# A nanobody against a secretion system sorting domain

## The starting design

The starting design was a nanobody (VHH) set against a secretion system C-terminal sorting domain-containing protein from Ignavibacteriota.

Starting nanobody: QVQLQESGGGLVQAGGSLRLSCTASGRSLSNYVFGWFRQAPGKEREFVATVLWSSGYTDYADSVKGRFTISRDNAKNTVYLQMNSLKPEDTAVYYCAAEELRSGGSGEGDAYWGQGTQVTVSS

Target, possibly a single domain of the protein: MIISSDGIMMTKQFIFSYAGPKEFKLEQNFPNPFNPTTTIQYQIPVIASETKQSAVKLIVYDILGSEVATLVNDEQEAGYYEVSWNASNFASGAYIYRLQTGSFVSVKKMMLLR

This is the structural model for those sequences.
Amino acid sequence: MIISSDGIMMTKQFIFSYAGPKEFKLEQNFPNPFNPTTTIQYQIPVIASETKQSAVKLIVYDILGSEVATLVNDEQEAGYYEVSWNASNFASGAYIYRLQTGSFVSVKKMMLLR
Amino acid sequence: QVQLQESGGGLVQAGGSLRLSCTASGRSLSNYVFGWFRQAPGKEREFVATVLWSSGYTDYADSVKGRFTISRDNAKNTVYLQMNSLKPEDTAVYYCAAEELRSGGSGEGDAYWGQGTQVTVSS
Repeated sequence: MIISSDGIMMTKQFIFSYAGPKEFKLEQNFPNPFNPTTTIQYQIPVIASETKQSAVKLIVYDILGSEVATLVNDEQEAGYYEVSWNASNFASGAYIYRLQTGSFVSVKKMMLLR
Repeated sequence: QVQLQESGGGLVQAGGSLRLSCTASGRSLSNYVFGWFRQAPGKEREFVATVLWSSGYTDYADSVKGRFTISRDNAKNTVYLQMNSLKPEDTAVYYCAAEELRSGGSGEGDAYWGQGTQVTVSS
């Protein structure tokens, strides 16, 4: 039994880590368009590795391909995640956000309207 | 705080259908994942299905895929589990669960369980 009396002692965490997402996925940001803050959600599945962790990078680029922000650069276990970006110092326009974990790559576009 | 109230359990014959509901109260749900688990007597609690509140993205245990559908209704703050083609092995207490999405890596998030609702499938 994964959820036991020991699991009760950790009542506020990790319900879905064990049975968590089966796939990597990058969601569309919301709100979109945004001003100046938006939320990006993504998910990391269980992987067969010694640490059970994935190296995760989530980076924002401008339309010229320049990195403008690093939102995530960390080892993460299986689960459902979110991160916010406050773009108050950036110009209105299109931006690209890219999630990379090992060989998985997903890219989405967002619109800042200041 | 999120409070979860399940309903819709009962007795049904094999091949039948049943819809469970889980109503959440208290706060905005956009940063939560919801799911159903079940536990039969003498067995471990097992995953059934999840739905990501914001996007509606779903996932299922292999044993229920194609027969069960999880969904949510934003206006009613309610998650549903539509169970079709029920089998005696689906007999269990079904629990609704909600977990806050993690931010900043392995940080703690809030998680909640409902009280459970009994589903009994007779042959």

All structures and effects of substitutions were predicted by a model, not measured. Numbering is sequential along each chain and follows no antibody scheme.

In the nanobody's CDR3, L101 and R102 lay along the target strand Y80–E82, while E99 joined framework residues against the target loop around I15 and F16. CDR1 touched target F16, F30, Q41 and Y80. In CDR2, S54 and S55 hydrogen-bonded to target Q41 and E27, respectively.

Each step was made from, and compared with, the best design so far, called the reference.

## Step 1: R102M

R102 in CDR3 formed a salt bridge with target E77 and hydrogen bonds to S17, Y81 and the A78 backbone. With methionine there, the design was predicted to bind worse. M102 kept the backbone pairing with target Y80 and E82 but lost those other polar bonds, which packing alone probably could not replace.

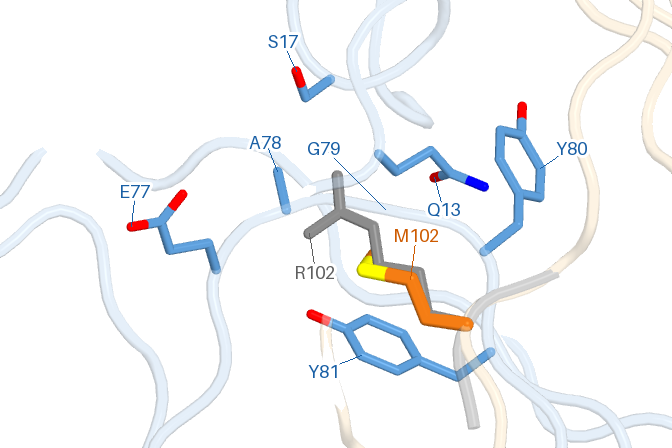
R102M near target S17, E77 and Y81, with the old side chain gray, the new one orange and target residues blue. Each close-up shows one of several predicted models, with close polar atoms joined by dashes; only those that persist from model to model count as bonds in the text.

## Step 2: L52F and G105E

L52 in CDR2 rested on target E27, and G105 in CDR3 grazed target D74, Q76 and Y81. The pair of substitutions came out far behind in the prediction. The model could not place the nanobody reliably, so no contacts explained the loss.

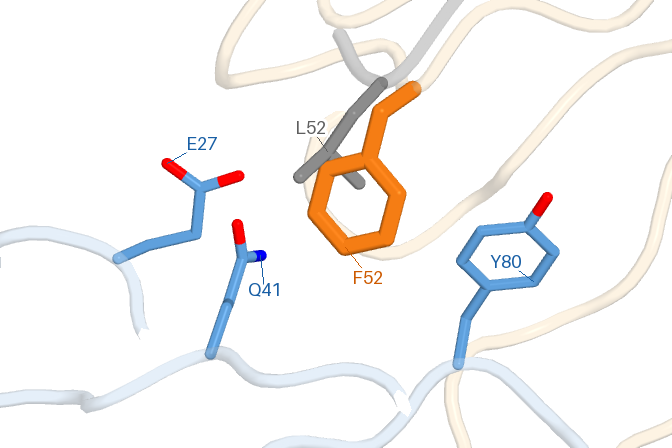
L52F with target E27, Q41 and Y80.

## Step 3: Y112R

Y112, at the end of CDR3, only brushed target I15. Arginine made the design much less likely to bind, by the model. R112 found no steady partner, and binder D59 lost its hydrogen bond to the target K22 backbone. The tyrosine may have supported the shape of CDR3.

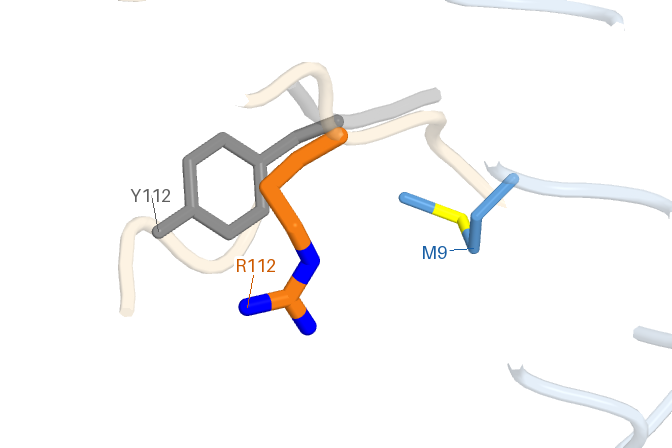
Y112R with target M9.

## Step 4: S28T and L101F

S28 in CDR1 had no lasting target contact, whereas L101 sat against target Q41, Y80, Y81 and E82. The variant was predicted to bind better and became the reference. T28 stayed uninvolved, F101 kept the same neighbours, and binder F47 and A97 gained packing against target F16. An aromatic ring plausibly covered the strand better, though neither substitution was tested alone.

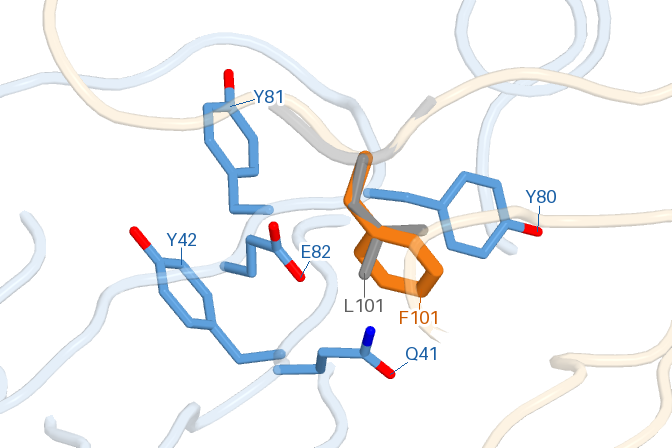
L101F beside target Q41, Y80, Y81 and E82.

## Step 5: V33I and G35M

In CDR1, V33 leaned on target F16 and Y80, and G35 just reached F16. Enlarging both was predicted to diminish binding. The pose shifted: I33 kept only target Y80, M35 had no steady partner, and binder F37 and F47 left target F16. The added bulk may have crowded that loop.

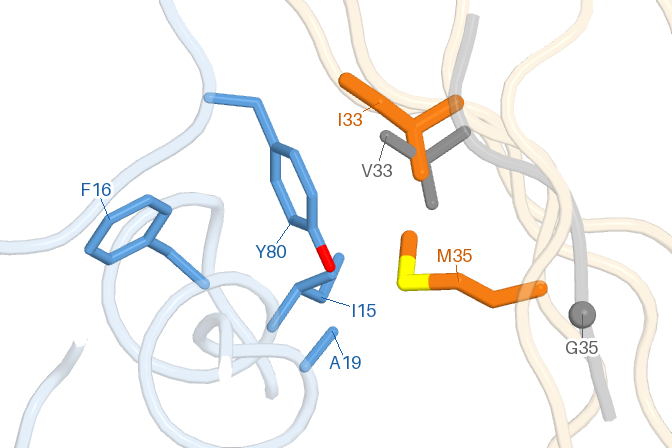
V33I and G35M near target I15, F16, A19 and Y80.

## Step 6: D59S and F101M

D59 in CDR2 lay against target K22, and F101 covered target Q41 and Y80–E82. This design came out behind in the prediction. S59 scarcely reached the lysine, while M101 retained the ring's neighbours. Losing either the negative charge or the flat aromatic surface could have been responsible.

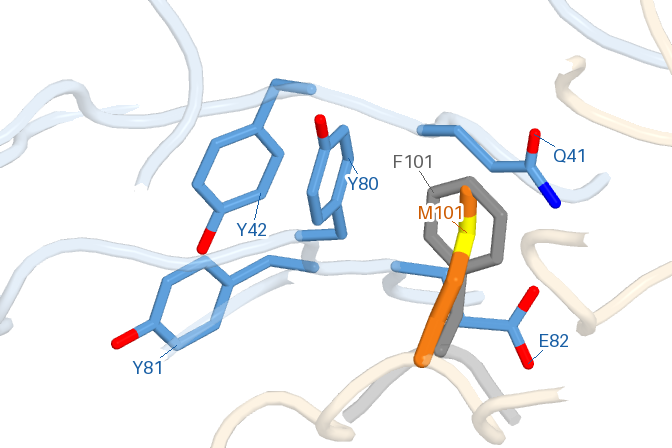
F101M beside target Q41, Y80, Y81 and E82.

## Step 7: S30L and F101Y

Binder S30 touched target F30 and bonded through its backbone to target Q41, which F101 also met along with Y80–E82. The variant was predicted to bind far worse. Both new residues kept those contacts, but binder F47, S54 and D62 lost interactions with target F16, F30 and K22, respectively. The larger leucine or the added hydroxyl may have strained a close fit.

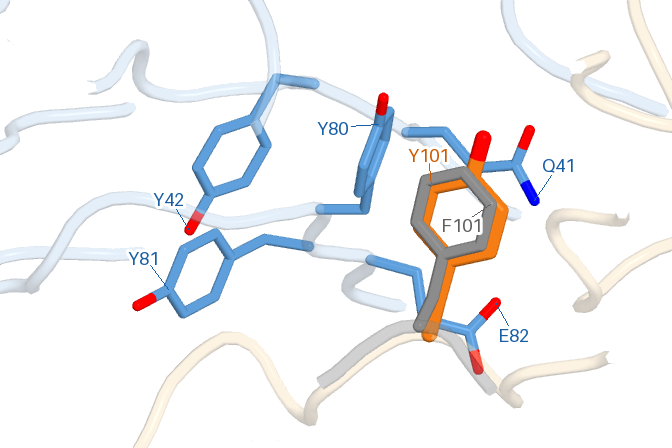
F101Y beside target Q41, Y80, Y81 and E82.

## Step 8: G109S

G109 in CDR3 lightly touched target Q13. Serine left predicted binding about the same and was not kept. It only skimmed target Q13 and F14, apparently too loosely to matter.

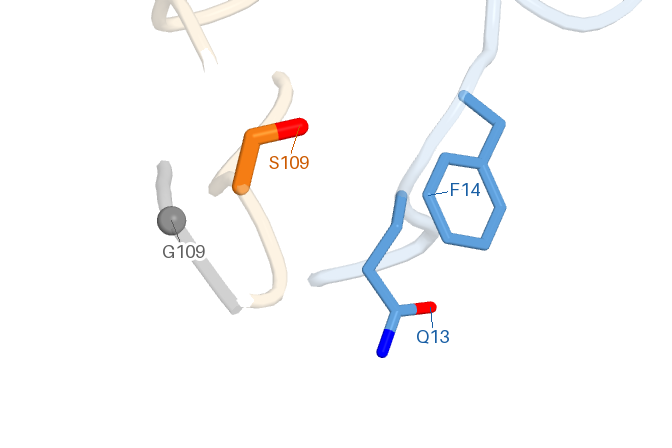
G109S near target Q13 and F14.

## Step 9: E100K

E100 in CDR3 had no regular contact with the target. Reversing its charge was predicted to boost binding, and K100 entered the reference. The lysine had no steady target partner either, but binder N31 now touched and hydrogen-bonded to target E82. The benefit was probably indirect, through loop shape or reduced repulsion from this acidic part of the target.

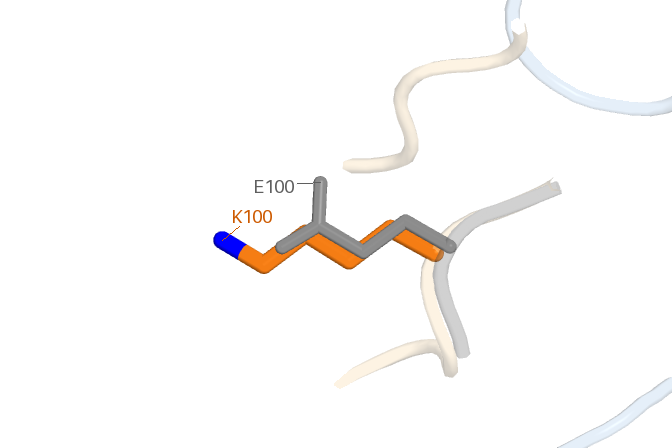
E100K, with no target residue close enough to draw.

## Step 10: G35R and G109E

Binder G35 grazed target F16, and G109 grazed target Q13 and F14. The charged pair was less likely to bind, by the model. In a shifted pose, R35 met target Y18, E109 had no steady partner, and binder N31 lost target E82. As in step 5, bulk at position 35 may have displaced the target, although both tests included another substitution.

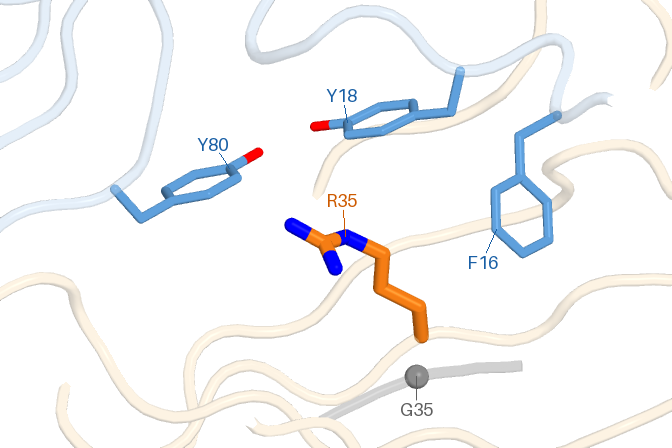
G35R with target F16, Y18 and Y80.

## Step 11: R102L and G107P

R102 held its salt bridge to target E77 and hydrogen bond to Y81, while G107, also in CDR3, had no consistent contact. The variant was predicted to bind worse. L102 preserved the backbone pairing but lost both bonds, and P107 gained no partner. This resembled step 1, though proline could also have constrained the loop.

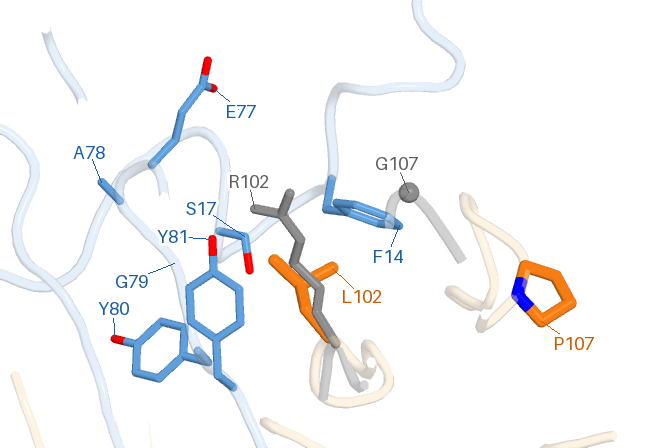
R102L and G107P with target F14, E77, Y80 and Y81.

## Step 12: S55A

S55 in CDR2 hydrogen-bonded to target E27. Removing its hydroxyl was predicted to diminish binding sharply. A55 still touched the glutamate without bonding to it, binder L52 lost contact with it, and binder S54 lost its bond to target Q41. The hydroxyl probably both satisfied the carboxylate and positioned CDR2.

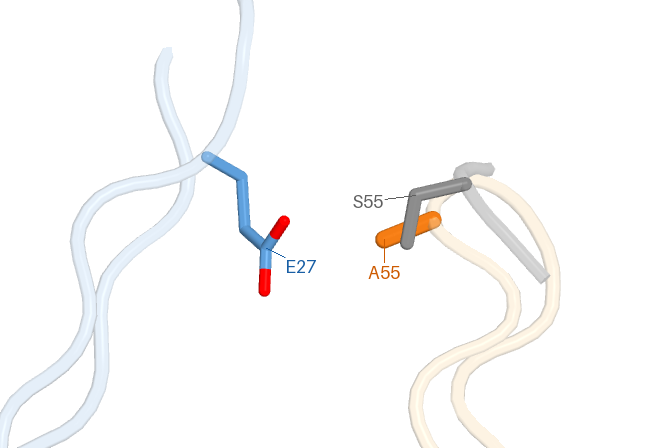
S55A beside target E27.

## Step 13: S54E

The neighbouring S54 rested on target F30 and hydrogen-bonded to Q41. Glutamate came out about level in the prediction, so the reference stood. E54 kept the packing without the bond, suggesting that this bond was dispensable.

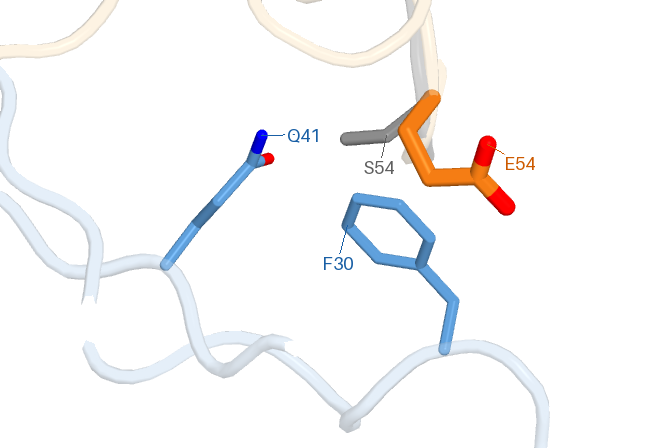
S54E beside target F30 and Q41.

## Step 14: D110F

D110 in CDR3 made only glancing contact with target K12 and Q13. With phenylalanine, the design was more likely to bind, by the model, and became the reference. The pose shifted so that binder F110, F37 and F47 all met target Y18, while binder V33 and F47 left target F16. The new aromatic cluster probably outweighed the lost packing.

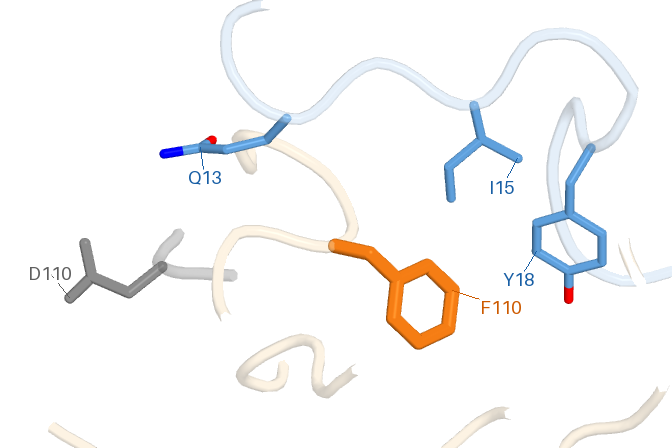
D110F with target Q13, I15 and Y18, the old binder laid onto the new pose.

## Step 15: D59L and F101K

Binder D59 now formed a salt bridge with target K22, and F101 still covered target Q41 and Y80–E82. The variant was predicted to bind much worse. No reliable pose emerged to show why, though removing a charge pair and burying a lysine were both plausible costs.

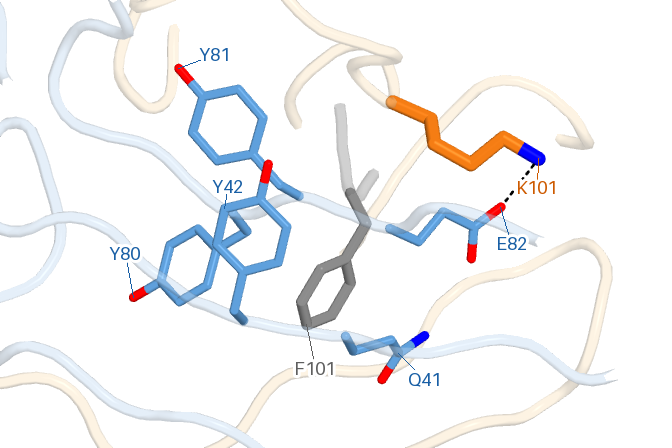
F101K with target Q41, Y80, Y81 and E82.

## Step 16: R102L

R102, bonded to target E77, Y81 and the A78 backbone, was this time replaced alone. Leucine came out behind in the prediction. Backbone pairing and packing on target Y81 survived, but the side-chain bonds disappeared. Together with methionine's result, this pointed to the value of arginine's charged tip.

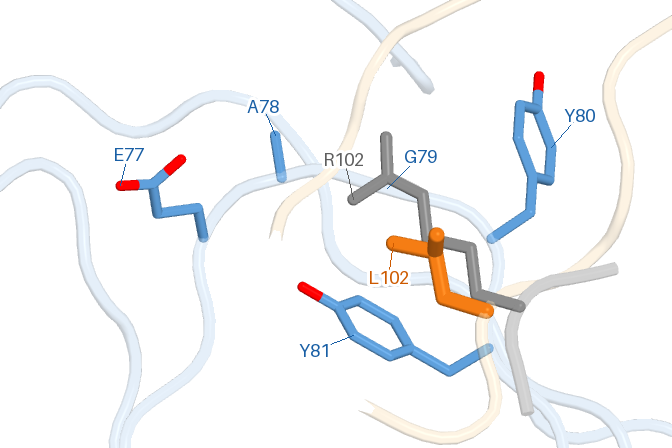
R102L beside target E77, A78, Y80 and Y81.

## Step 17: G104V

G104 in CDR3 just reached target E82. Valine was predicted to diminish binding. It brushed target Y42, V72, Q76, E82 and V83 without settling against any. Those contacts did not explain the loss; perhaps the loop needed glycine's backbone freedom.

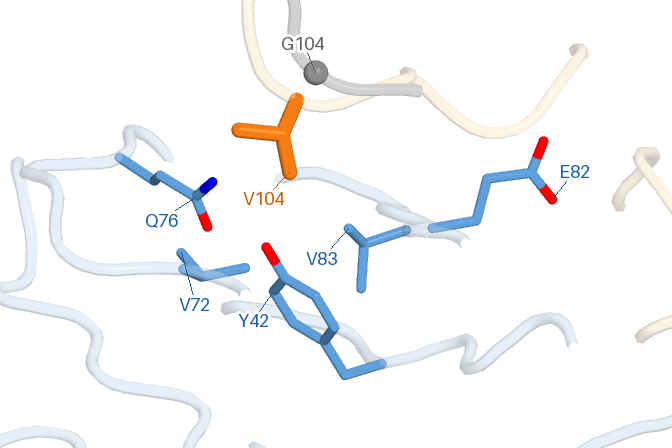
G104V near target Y42, V72, Q76, E82 and V83.

## Step 18: E108V and F110Y

In CDR3, E108 skimmed target K12 and Q13, and F110 lay against target Y18. This design was far less likely to bind, by the model. The pose shifted, leaving V108 grazing target F14 and Y110 grazing target T11 and Q13 instead of Y18. The hydroxyl may have disrupted the aromatic cluster, but E108V could have contributed.

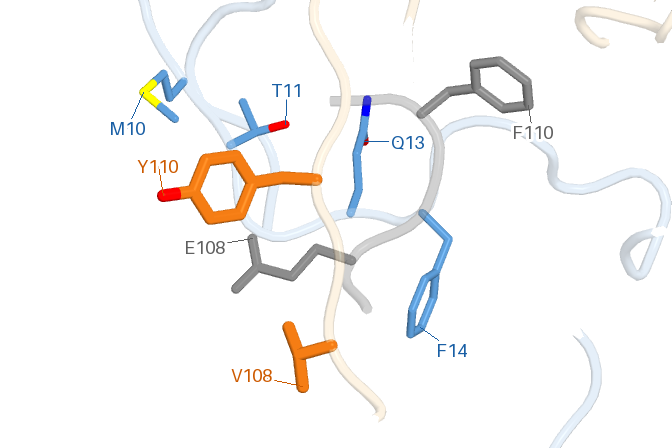
F110Y and E108V with target M10, T11, Q13 and F14, the old binder laid onto the new pose.

## Step 19: S54N and G109A

Binder S54 touched target F30 and bonded to Q41, while G109 brushed target Q13. Predicted binding was essentially unchanged, and neither substitution was kept. N54 retained only the packing and A109 had no steady contact, in line with the earlier tolerance at both positions.

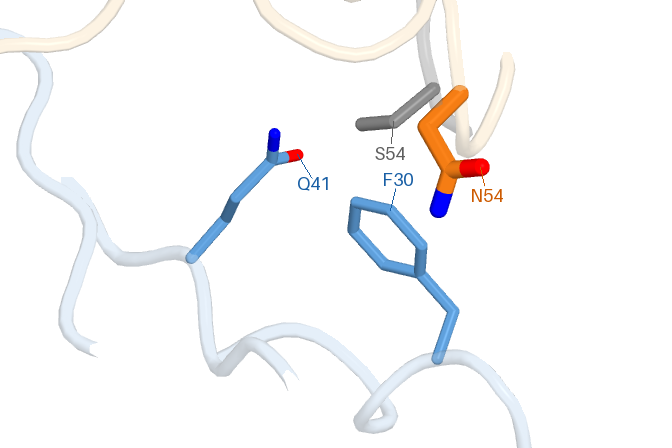
S54N beside target F30 and Q41.

## The final design

The best design was the reference from step 14, carrying S28T, E100K, L101F and D110F. It was predicted to bind far better than the start, with a confidently modelled interface.

Final nanobody: QVQLQESGGGLVQAGGSLRLSCTASGRTLSNYVFGWFRQAPGKEREFVATVLWSSGYTDYADSVKGRFTISRDNAKNTVYLQMNSLKPEDTAVYYCAAEKFRSGGSGEGFAYWGQGTQVTVSS

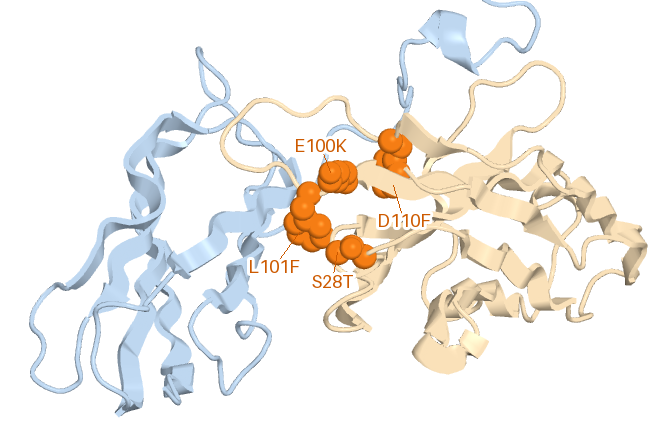
The final complex, with the target pale blue, the binder pale orange and side chains that differ from the start as orange spheres.

## What this target wants from a binder

The predictions favored phenylalanine at binder position 101, against target Q41 and Y80–E82, and arginine at 102, pairing with that strand and bridging to target E77. They also favored phenylalanine at 110, joining framework F37 and F47 around target Y18, and the S55 hydroxyl facing target E27. Lysine did better than glutamate at 100, apparently indirectly. Acidic binder residues D59 and D62 complemented target K22, although their contribution was never isolated.

Binder positions 54 and 109 tolerated some change without gain. The predictions disfavored nonpolar replacements for S55 or R102, valine at 104 and arginine at 112. Designs with bulk at 35, tyrosine at 110, or methionine, tyrosine or lysine at 101 also fell behind, though that evidence came only from paired substitutions.